# Swapping residues in a nanobody against a Mycoplasma acetyltransferase

The target was ribosomal-protein-alanine acetyltransferase from an unclassified Mycoplasma.

Target sequence: MIKEIAKEKVINIFNIDEIDSPFRKYFCYEEEDILGYFCIDIIYEKIELVNIFVKNEYRNRKIGTFMLKYLIDFARNNNIYNITLEVDENNIYAIKLYEKCGFIKKAIRKNYYNNSDGILMELII

Starting nanobody, numbered sequentially along the chain: QVQLVESGGGLVQAGGSLRLSCAASGITLNIFQAGWYRQAPGKERELVAGILLRYGATYYADSVKGRFTISRDNAKNTVYLQMNSLKPEDTAVYYCAALAHGEFPKLYWGQGTQVTVSS

This is the structural model for those sequences.
């Protein structure tokens, strides 16, 4: 089940780095435990997918796909024009997942991830 | 190697103004979420102001709204904090932060610059 959760719960479970944002919402994928999360910034009709993560031991269960489909449906239901994200050029699995969901590569961010480029991807709703 | 270097701190009387600068090297700051934090003695580090990655949306702690302004100059790879109507309670070390978004976020911090506001 995917549902909105408090930021503090995500930080406690996943120990993530962040800069606070009042535009940010956090969602989790939960069975008996929370197995993954994503967070977004919503600014008027635009969403940035800030982060998406699935615990390593649960990655072969399409949890990332479920979370992305939920986000896209959320965007449709909330008059969102587009979803954008940044992804490491070496994260081939995530890139393929995003492309299957209709995201298109839009730009390259040279050295965004220290030793690799970032790719800006966009889905227009 | 990524570096964030703050400058512009100092001693100022209450009611005065300062402009802090955060100059970045090793990253292009305008494609990162950026923010200013501060830490007063004996207190936890707190967000003062932030600026989002692509759309330039800015936001502020309630205690500084209307007095502080975050901005950036992409040509100089620099983020600013304009601080007006300073109060003694604004006394703190001010830190610049930058965050890469994505599955494995990376948070960068500067070393800090002291701001002291006297009565």
């Amino acid at each position: 089940m995917i549902k909105e959760i408090a930021k503090e719960k995500v930080i406690n479970i996943f120990n993530i780095d962040e800069i606070d944002s009042p535009f940010r919402k956090y969602f989790c994928y939960e069975e008996e435990d929370i197995l993954g999360y994503f967070c977004i910034d919503i600014i008027y009709e635009k969403i940035e997918l800030v982060n998406i993560f699935v615990k390593n031991e649960y990655r072969n269960r399409k949890i990332g796909t479920f979370m992305l489909k939920y986000l896209i449906d959320f965007a449709r239901n909330n008059n969102i024009y587009n979803i954008t994200l940044e992804v490491d050029e070496n994260n081939i699995y995530a890139i393929k997942l995003y492309e299957k969901c209709g995201f298109i590569k839009k730009a390259i961010r040279k050295n965004y991830y220290n030793n690799s480029d970032g790719i800006l991807m966009e889905l227009i709703i | 190697q990524v570096q964030l270097v703050e400058s512009g701190g100092g001693l100022v009387q209450a009611g005065g103004s300062l402009r802090l600068s955060c100059a970045a090297s090793g990253i292009t700051l305008n494609i990162f979420q950026a923010g200013w934090y501060r830490q007063a003695p004996g207190k936890e580090r707190e967000l003062v102001a932030g600026i989002l990655l692509r759309y330039g949306a800015t936001y502020y702690a309630d205690s500084v709204k209307g007095r502080f302004t975050i901005s950036r100059d992409n040509a100089k790879n620099t983020v600013y904090l304009q601080m007006n109507s300073l109060k003694p309670e604004d006394t703190a070390v001010y830190y610049c932060a930058a965050l890469a978004h994505g599955e494995f976020p990376k948070l960068y911090w500067g070393q800090g610059t002291q701001v002291t506001v006297s009565s």

All structures and binding outcomes described here were predicted by computation, and none was measured.

Round 1. The first swap was alanine 100 to methionine in the nanobody's CDR3, where the alanine rested against Tyr112 in a target loop. The variant scored below the starting sequence, which remained the working design. Methionine kept no stable contact with the target, suggesting that its long side chain could not settle where a methyl group had fitted.

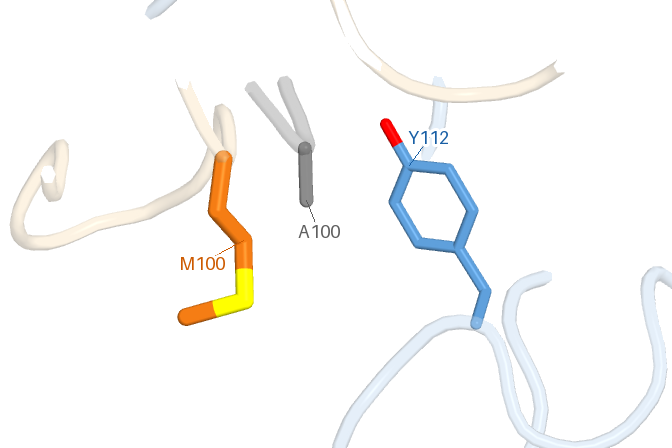
Alanine 100 to methionine beside target Tyr112, with the old side chain gray, the new one orange and target residues blue. Throughout, dashed lines are the polar contacts of just the one model drawn; the description keeps to bonds found in a majority of the models.

Round 2. Next in CDR3 came histidine 101 to threonine. The histidine hydrogen-bonded to target Glu48, packed against Val50 and bonded through its backbone to Tyr112 and Tyr113. The swap was predicted to diminish binding and was dropped. Threonine kept the packing and backbone bonds and added a bond to Tyr112, but it lost Glu48, probably because it was too short to reach.

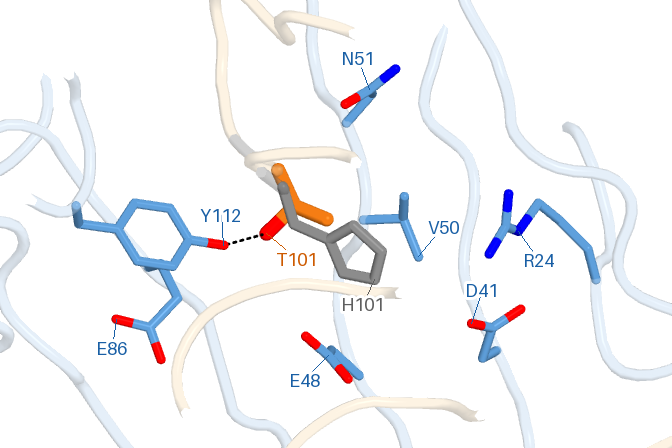
Histidine 101 to threonine, with target Glu48, Val50 and Tyr112 among the residues drawn.

Round 3. In CDR1, isoleucine 31 to glutamine replaced a residue that lay against target Arg109 and Tyr112 and made a backbone hydrogen bond to the latter. The variant scored level with the working design and was not adopted. Glutamine reproduced those contacts, so a strictly hydrophobic side chain seemed unnecessary here.

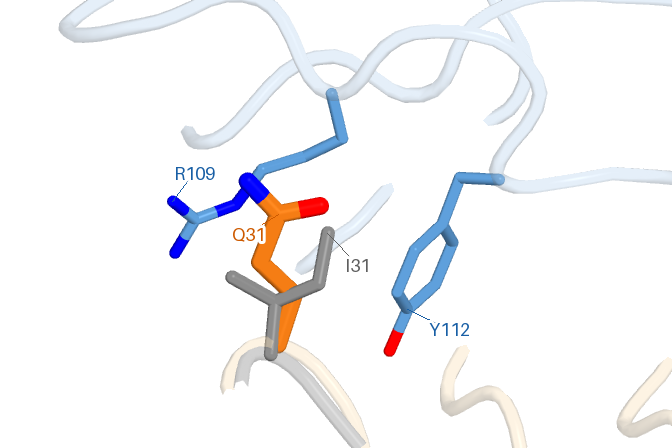
Isoleucine 31 to glutamine near target Arg109 and Tyr112.

Round 4. Threonine 58 to tyrosine changed a CDR2 residue that only grazed target Phe23. This scored far below the working design and was discarded. No reliable binding pose emerged, leaving no contacts to explain the drop.

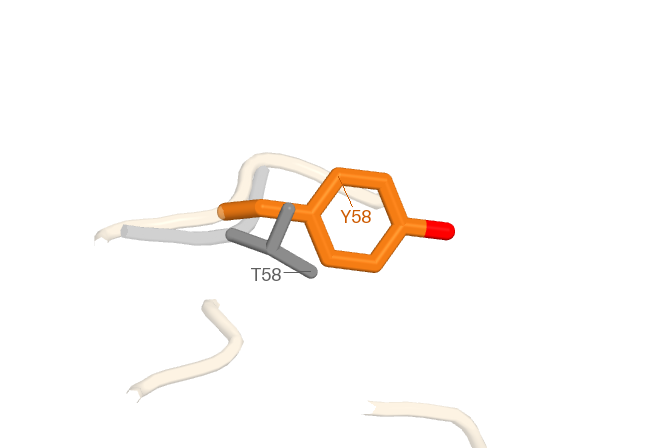
Threonine 58 to tyrosine, with no target residue near enough to be drawn.

Round 5. Three swaps came together: isoleucine 31 to leucine and phenylalanine 32 to glycine in CDR1, and arginine 54 to glutamate in CDR2. Ile31 and Phe32 both leaned on target Tyr112, while Arg54 formed salt bridges with target Glu48 and Glu86 and hydrogen-bonded to Thr84. The set was predicted to diminish binding sharply and was dropped. Leucine kept its packing, but glycine offered only a backbone bond. Glu54 paired with target Arg109 yet faced Glu48 and Glu86 with the same charge. Repulsion was a plausible cause, though no swap was tested alone.

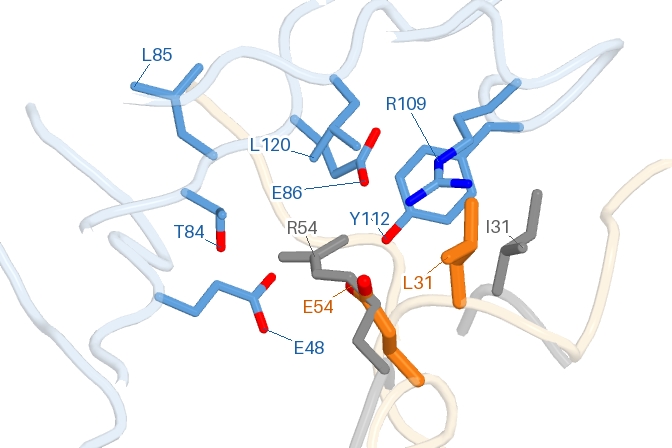
Arginine 54 to glutamate and isoleucine 31 to leucine, with target Glu48, Glu86, Arg109 and Tyr112.

Round 6. This round combined leucine 52 to phenylalanine and threonine 58 to isoleucine in CDR2 with glycine 102 to asparagine in CDR3. Leu52 nestled against target Phe23, Asp41 and Ile43, Thr58 brushed Phe23, and Gly102 shared a backbone hydrogen bond with Val50. The variant scored far below the working design and was set aside. It could not be placed on the target with confidence. Crowding by larger side chains was possible, but the cause remained unknown.

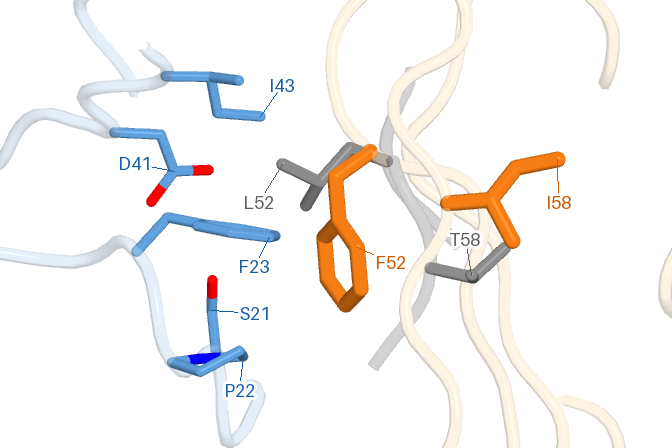
Leucine 52 to phenylalanine and threonine 58 to isoleucine near target Phe23, Asp41 and Ile43.

Round 7. Glutamine 33 to asparagine shortened a CDR1 side chain that packed against target Ile19 and hydrogen-bonded to both the Ile19 backbone and Arg24. The swap was predicted to diminish binding, so glutamine stayed. Asparagine still touched Ile19 but made neither bond, apparently lacking the reach.

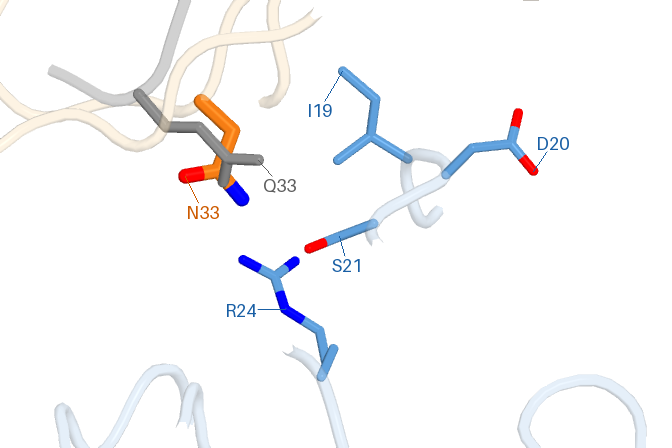
Glutamine 33 to asparagine beside target Ile19 and Arg24.

Round 8. The same nanobody residue, with its links to target Ile19 and Arg24, underwent the swap glutamine 33 to glutamate. The variant scored above the working design and took its place. Glutamate kept the Ile19 packing and formed a salt bridge with Arg24. That charge pairing probably outweighed the loss of several hydrogen bonds, including its own to the Ile19 backbone and that of nanobody Tyr59 to the target's Asp20 backbone.

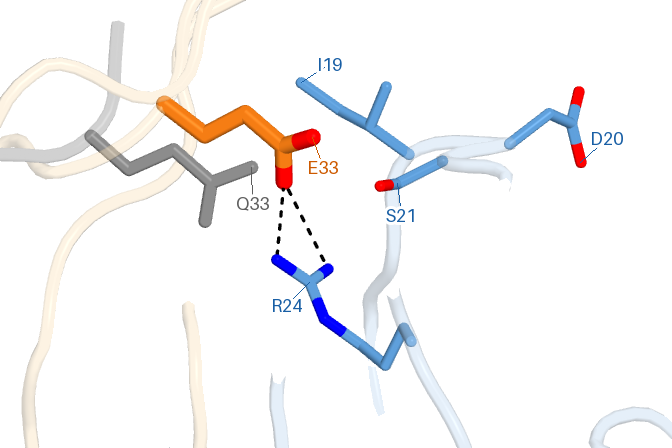
Glutamine 33 to glutamate beside target Ile19, Asp20, Ser21 and Arg24.

Round 9. Leucine 29 to asparagine altered a CDR1 residue lying against target Asn111. Predicted binding was essentially unchanged, and leucine was retained. Asparagine hydrogen-bonded to the backbone of target Lys110 and Asn111 and touched Tyr112. Such bonds may only have repaid the cost of taking the amide out of water.

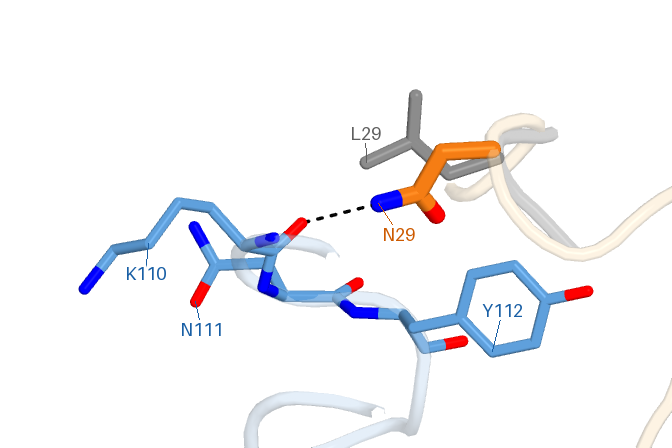
Leucine 29 to asparagine near target Lys110, Asn111 and Tyr112.

Round 10. Alanine 34 to serine added a hydroxyl to a CDR1 residue in marginal contact with target Ile19. It scored below the working design and was not kept. Serine's contact was just as faint, so the interface offered no clear explanation.

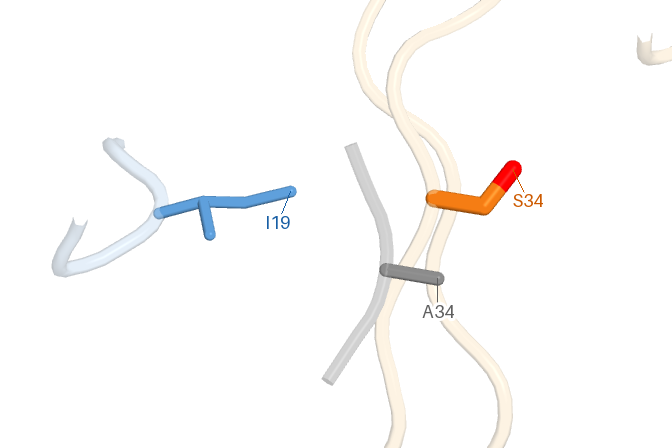
Alanine 34 to serine near target Ile19.

Round 11. In CDR3, leucine 99 to aspartate replaced a side chain that packed along Asp17, Glu18 and Ile19 of a target loop. A large drop in predicted binding followed, and leucine stayed. Aspartate gained a salt bridge with target Arg24 and a hydrogen bond to the Ile19 backbone, but no longer packed against Asp17 or Glu18. Placing a negative charge beside this acidic loop and near the nanobody's own Glu33 likely cost more than the new bonds returned.

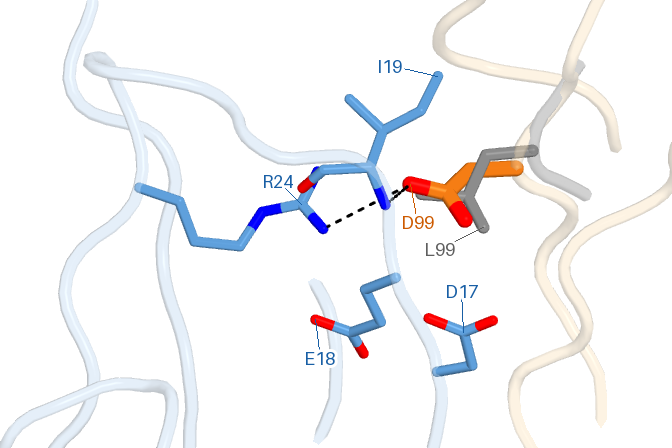
Leucine 99 to aspartate, with target Asp17, Glu18, Ile19 and Arg24.

Round 12. Phenylalanine 104 to proline removed a CDR3 aromatic ring that rested on target Ile16 and Phe53. The swap was predicted to boost binding and entered the working design. Proline itself hardly met the target, but hydrogen bonds appeared elsewhere, from nanobody His101 to target Glu48, from Glu33 to target Ser21 and from Asn30 to the target's Tyr112 backbone. Because proline restricts the backbone, it may have held CDR3 in a better-fitting shape.

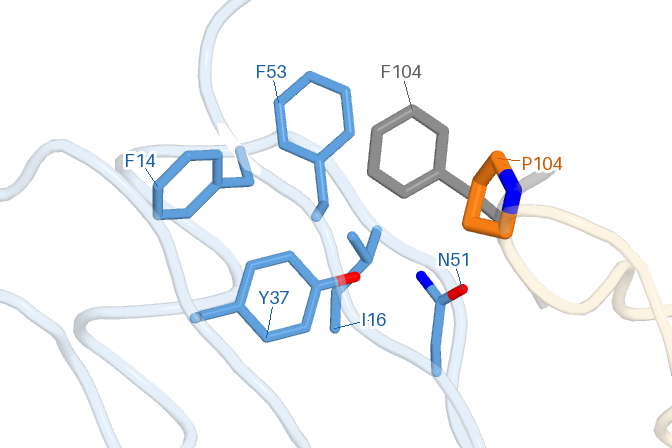
Phenylalanine 104 to proline near target Ile16, Tyr37, Asn51 and Phe53.

Round 13. Leucine 29 to asparagine was tried again, with the nanobody's leucine now resting on target Tyr112. The variant scored about even with the working design and was not carried forward. Asparagine kept that contact and bonded to the target's Lys110 backbone, suggesting that either side chain could serve.

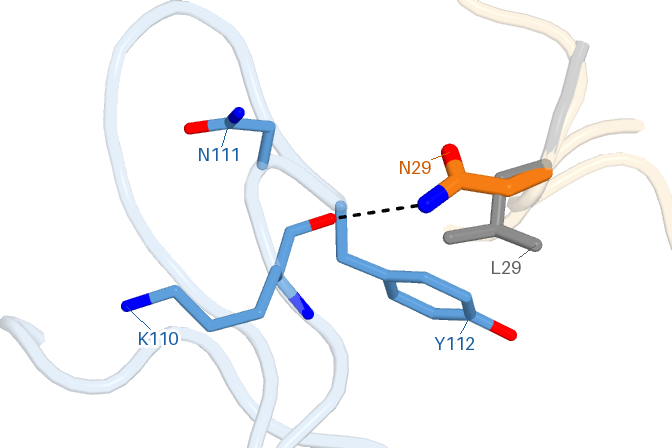
Leucine 29 to asparagine alongside target Lys110, Asn111 and Tyr112.

Round 14. Leucine 29 to asparagine was combined with glutamate 33 to glutamine and, in CDR2, tyrosine 55 to leucine. Leu29 touched target Tyr112, Glu33 engaged Ile19, Ser21 and Arg24, and Tyr55 lay against Ile43. Together the swaps scored above the working design, and all three were adopted. Asn29 bonded to the target's Lys110 backbone, and Leu55 kept the Ile43 contact. Gln33 traded the salt bridge for hydrogen bonds to Arg24 and the Ile19 and Asp20 backbone, while nanobody Tyr59 regained its hold on Asp20. Since glutamate had outscored glutamine in round 8, the gain may have come from Leu55 or from the changed surroundings of position 33, but neither was isolated.

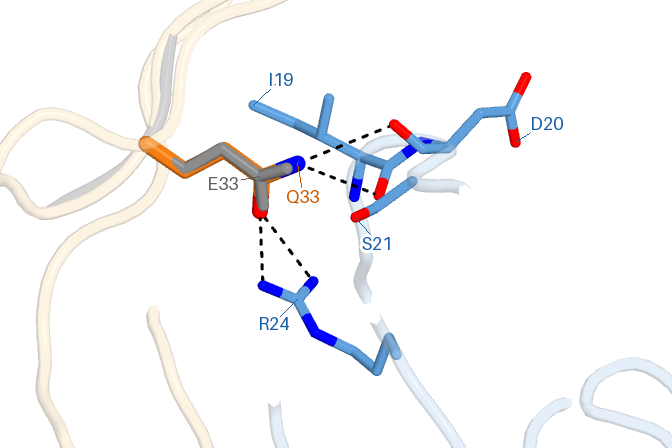
Glutamate 33 to glutamine beside target Ile19, Asp20, Ser21 and Arg24.

Round 15. Asparagine 29 to leucine reversed one of those swaps, at a residue that bonded to the target's Lys110 backbone and touched Tyr112. Predicted binding held steady, and asparagine remained. Leucine kept only the Tyr112 packing, which implied that position 29 had contributed little to the previous gain.

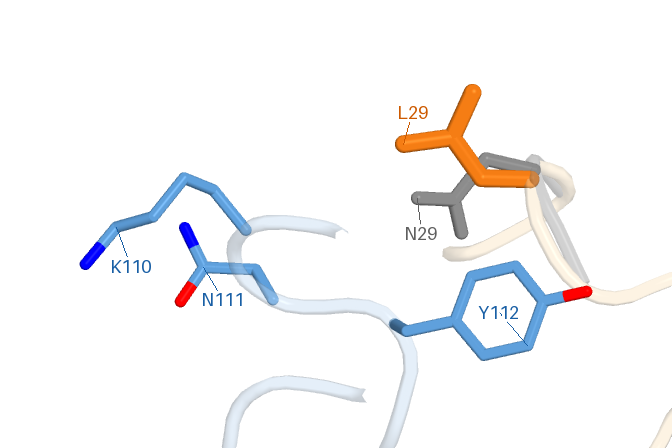
Asparagine 29 to leucine near target Lys110, Asn111 and Tyr112.

Round 16. Leucine 52 to arginine in CDR2 came with alanine 97 to tyrosine and glutamate 103 to leucine in CDR3. Leu52 packed against target Phe23 and Ile43, Ala97 touched Ile19, and Glu103 hydrogen-bonded to Asn91 and the Asp88 backbone. The combination scored far below the working design and was discarded. Arg52 added salt bridges to target Asp41 and Glu48, and Tyr97 still met Ile19, but Leu103 made neither of glutamate's bonds. Those lost bonds, a charge in a partly hydrophobic patch or the bulk of tyrosine could each have contributed.

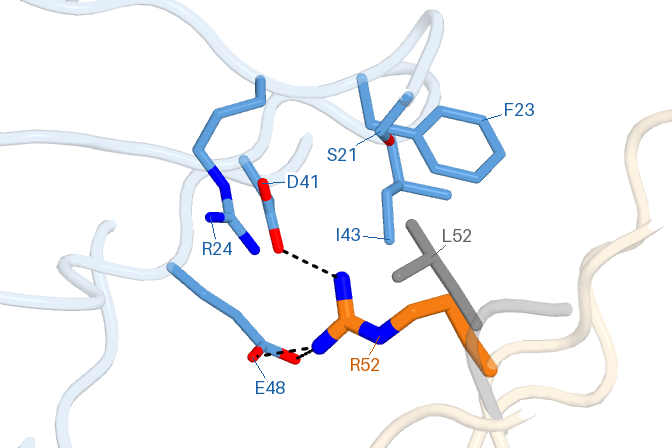
Leucine 52 to arginine, with target Phe23, Asp41, Ile43 and Glu48.

Round 17. The swaps were asparagine 30 to aspartate and phenylalanine 32 to leucine in CDR1, plus glutamate 103 to asparagine in CDR3. Asn30 bonded to the target's Tyr112 backbone, Phe32 now rested on Val50, and Glu103 linked to Asp88 and Asn91. The set was predicted to diminish binding and was dropped. Leu32 kept its contact, but Asp30 lost the backbone bond, Asn103 bonded to target Asn51 instead, and nanobody His101 let go of target Glu48. The weakened polar network was a likely cause, though no single swap could be blamed.

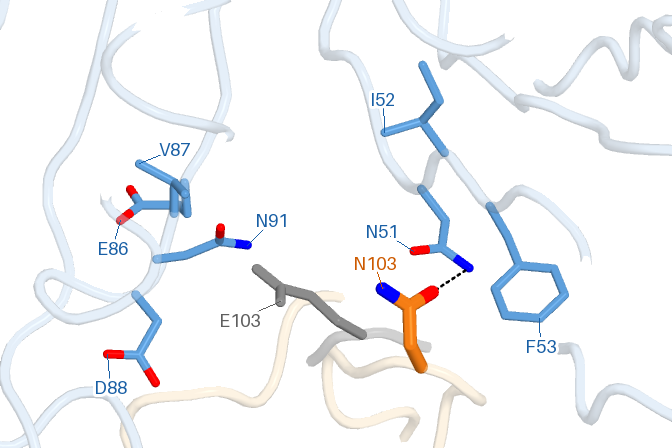
Glutamate 103 to asparagine, with target Asn51, Asp88 and Asn91.

Round 18. Asparagine 30 to serine in CDR1 joined tyrosine 59 to glutamine in CDR2 and leucine 107 to isoleucine in CDR3. Asn30 held target Tyr112, Tyr59 bonded to the Asp20 backbone and covered Asp20 through Phe23, and Leu107 touched Asp17 and Ile19. The variant scored on a par with the working design and was not adopted. Ser30 lost its hydrogen bond and Gln59 touched only target Pro22, while Ile107 kept its packing and added a backbone bond to Asp17. Gains may have offset losses, or the lost contacts may have mattered little.

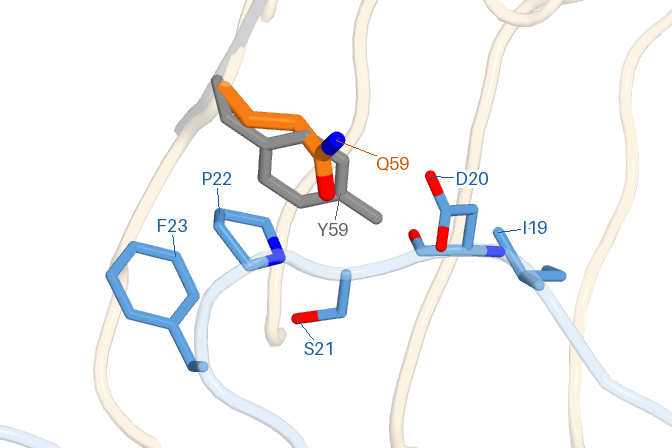
Tyrosine 59 to glutamine beside target Asp20, Ser21, Pro22 and Phe23.

The best design overall came from round 14 and scored far above the start, with a confidently predicted interface. Its net swaps were leucine 29 to asparagine, tyrosine 55 to leucine and phenylalanine 104 to proline.

Final nanobody: QVQLVESGGGLVQAGGSLRLSCAASGITNNIFQAGWYRQAPGKERELVAGILLRLGATYYADSVKGRFTISRDNAKNTVYLQMNSLKPEDTAVYYCAALAHGEPPKLYWGQGTQVTVSS

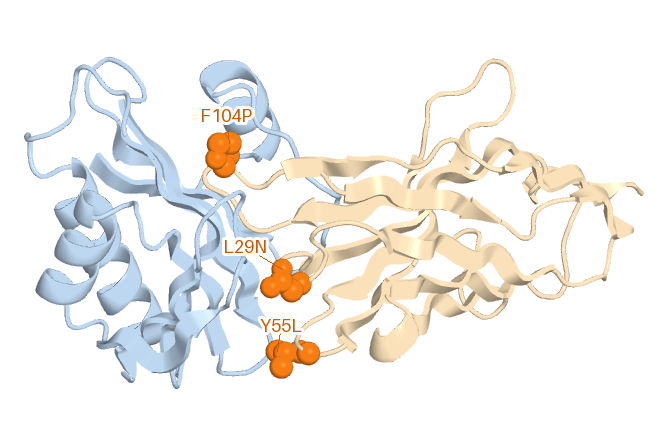
The final complex, with the target pale blue, the nanobody pale orange and side chains that differ from the start as orange spheres.

Against this target, the predictions favored a grip on the loop around Ile19 and on nearby Arg24. That called for a long polar side chain at nanobody position 33, either glutamine or glutamate, and hydrophobic leucine at 99. On the target's strands, the best design set Leu52 and Leu55 against Ile43 and Arg54 against Glu86, while His101 reached Glu48 and Tyr112, and Glu103 reached Asp88 and Asn91. Support for nanobody positions 52, 54, 55 and 103 came only from combined swaps. Alanine was preferred at 34 and 100, and proline at 104, whereas 29 and 31 accepted either polar or hydrophobic residues.

The predictions argued against shortening nanobody residues 33 or 101, putting tyrosine at 58, and placing an acid at 99 or, less certainly, at 54. A new salt bridge was not enough in itself: the one that accompanied a gain came from glutamate 33, which matched the length of the residue it replaced and kept its packing.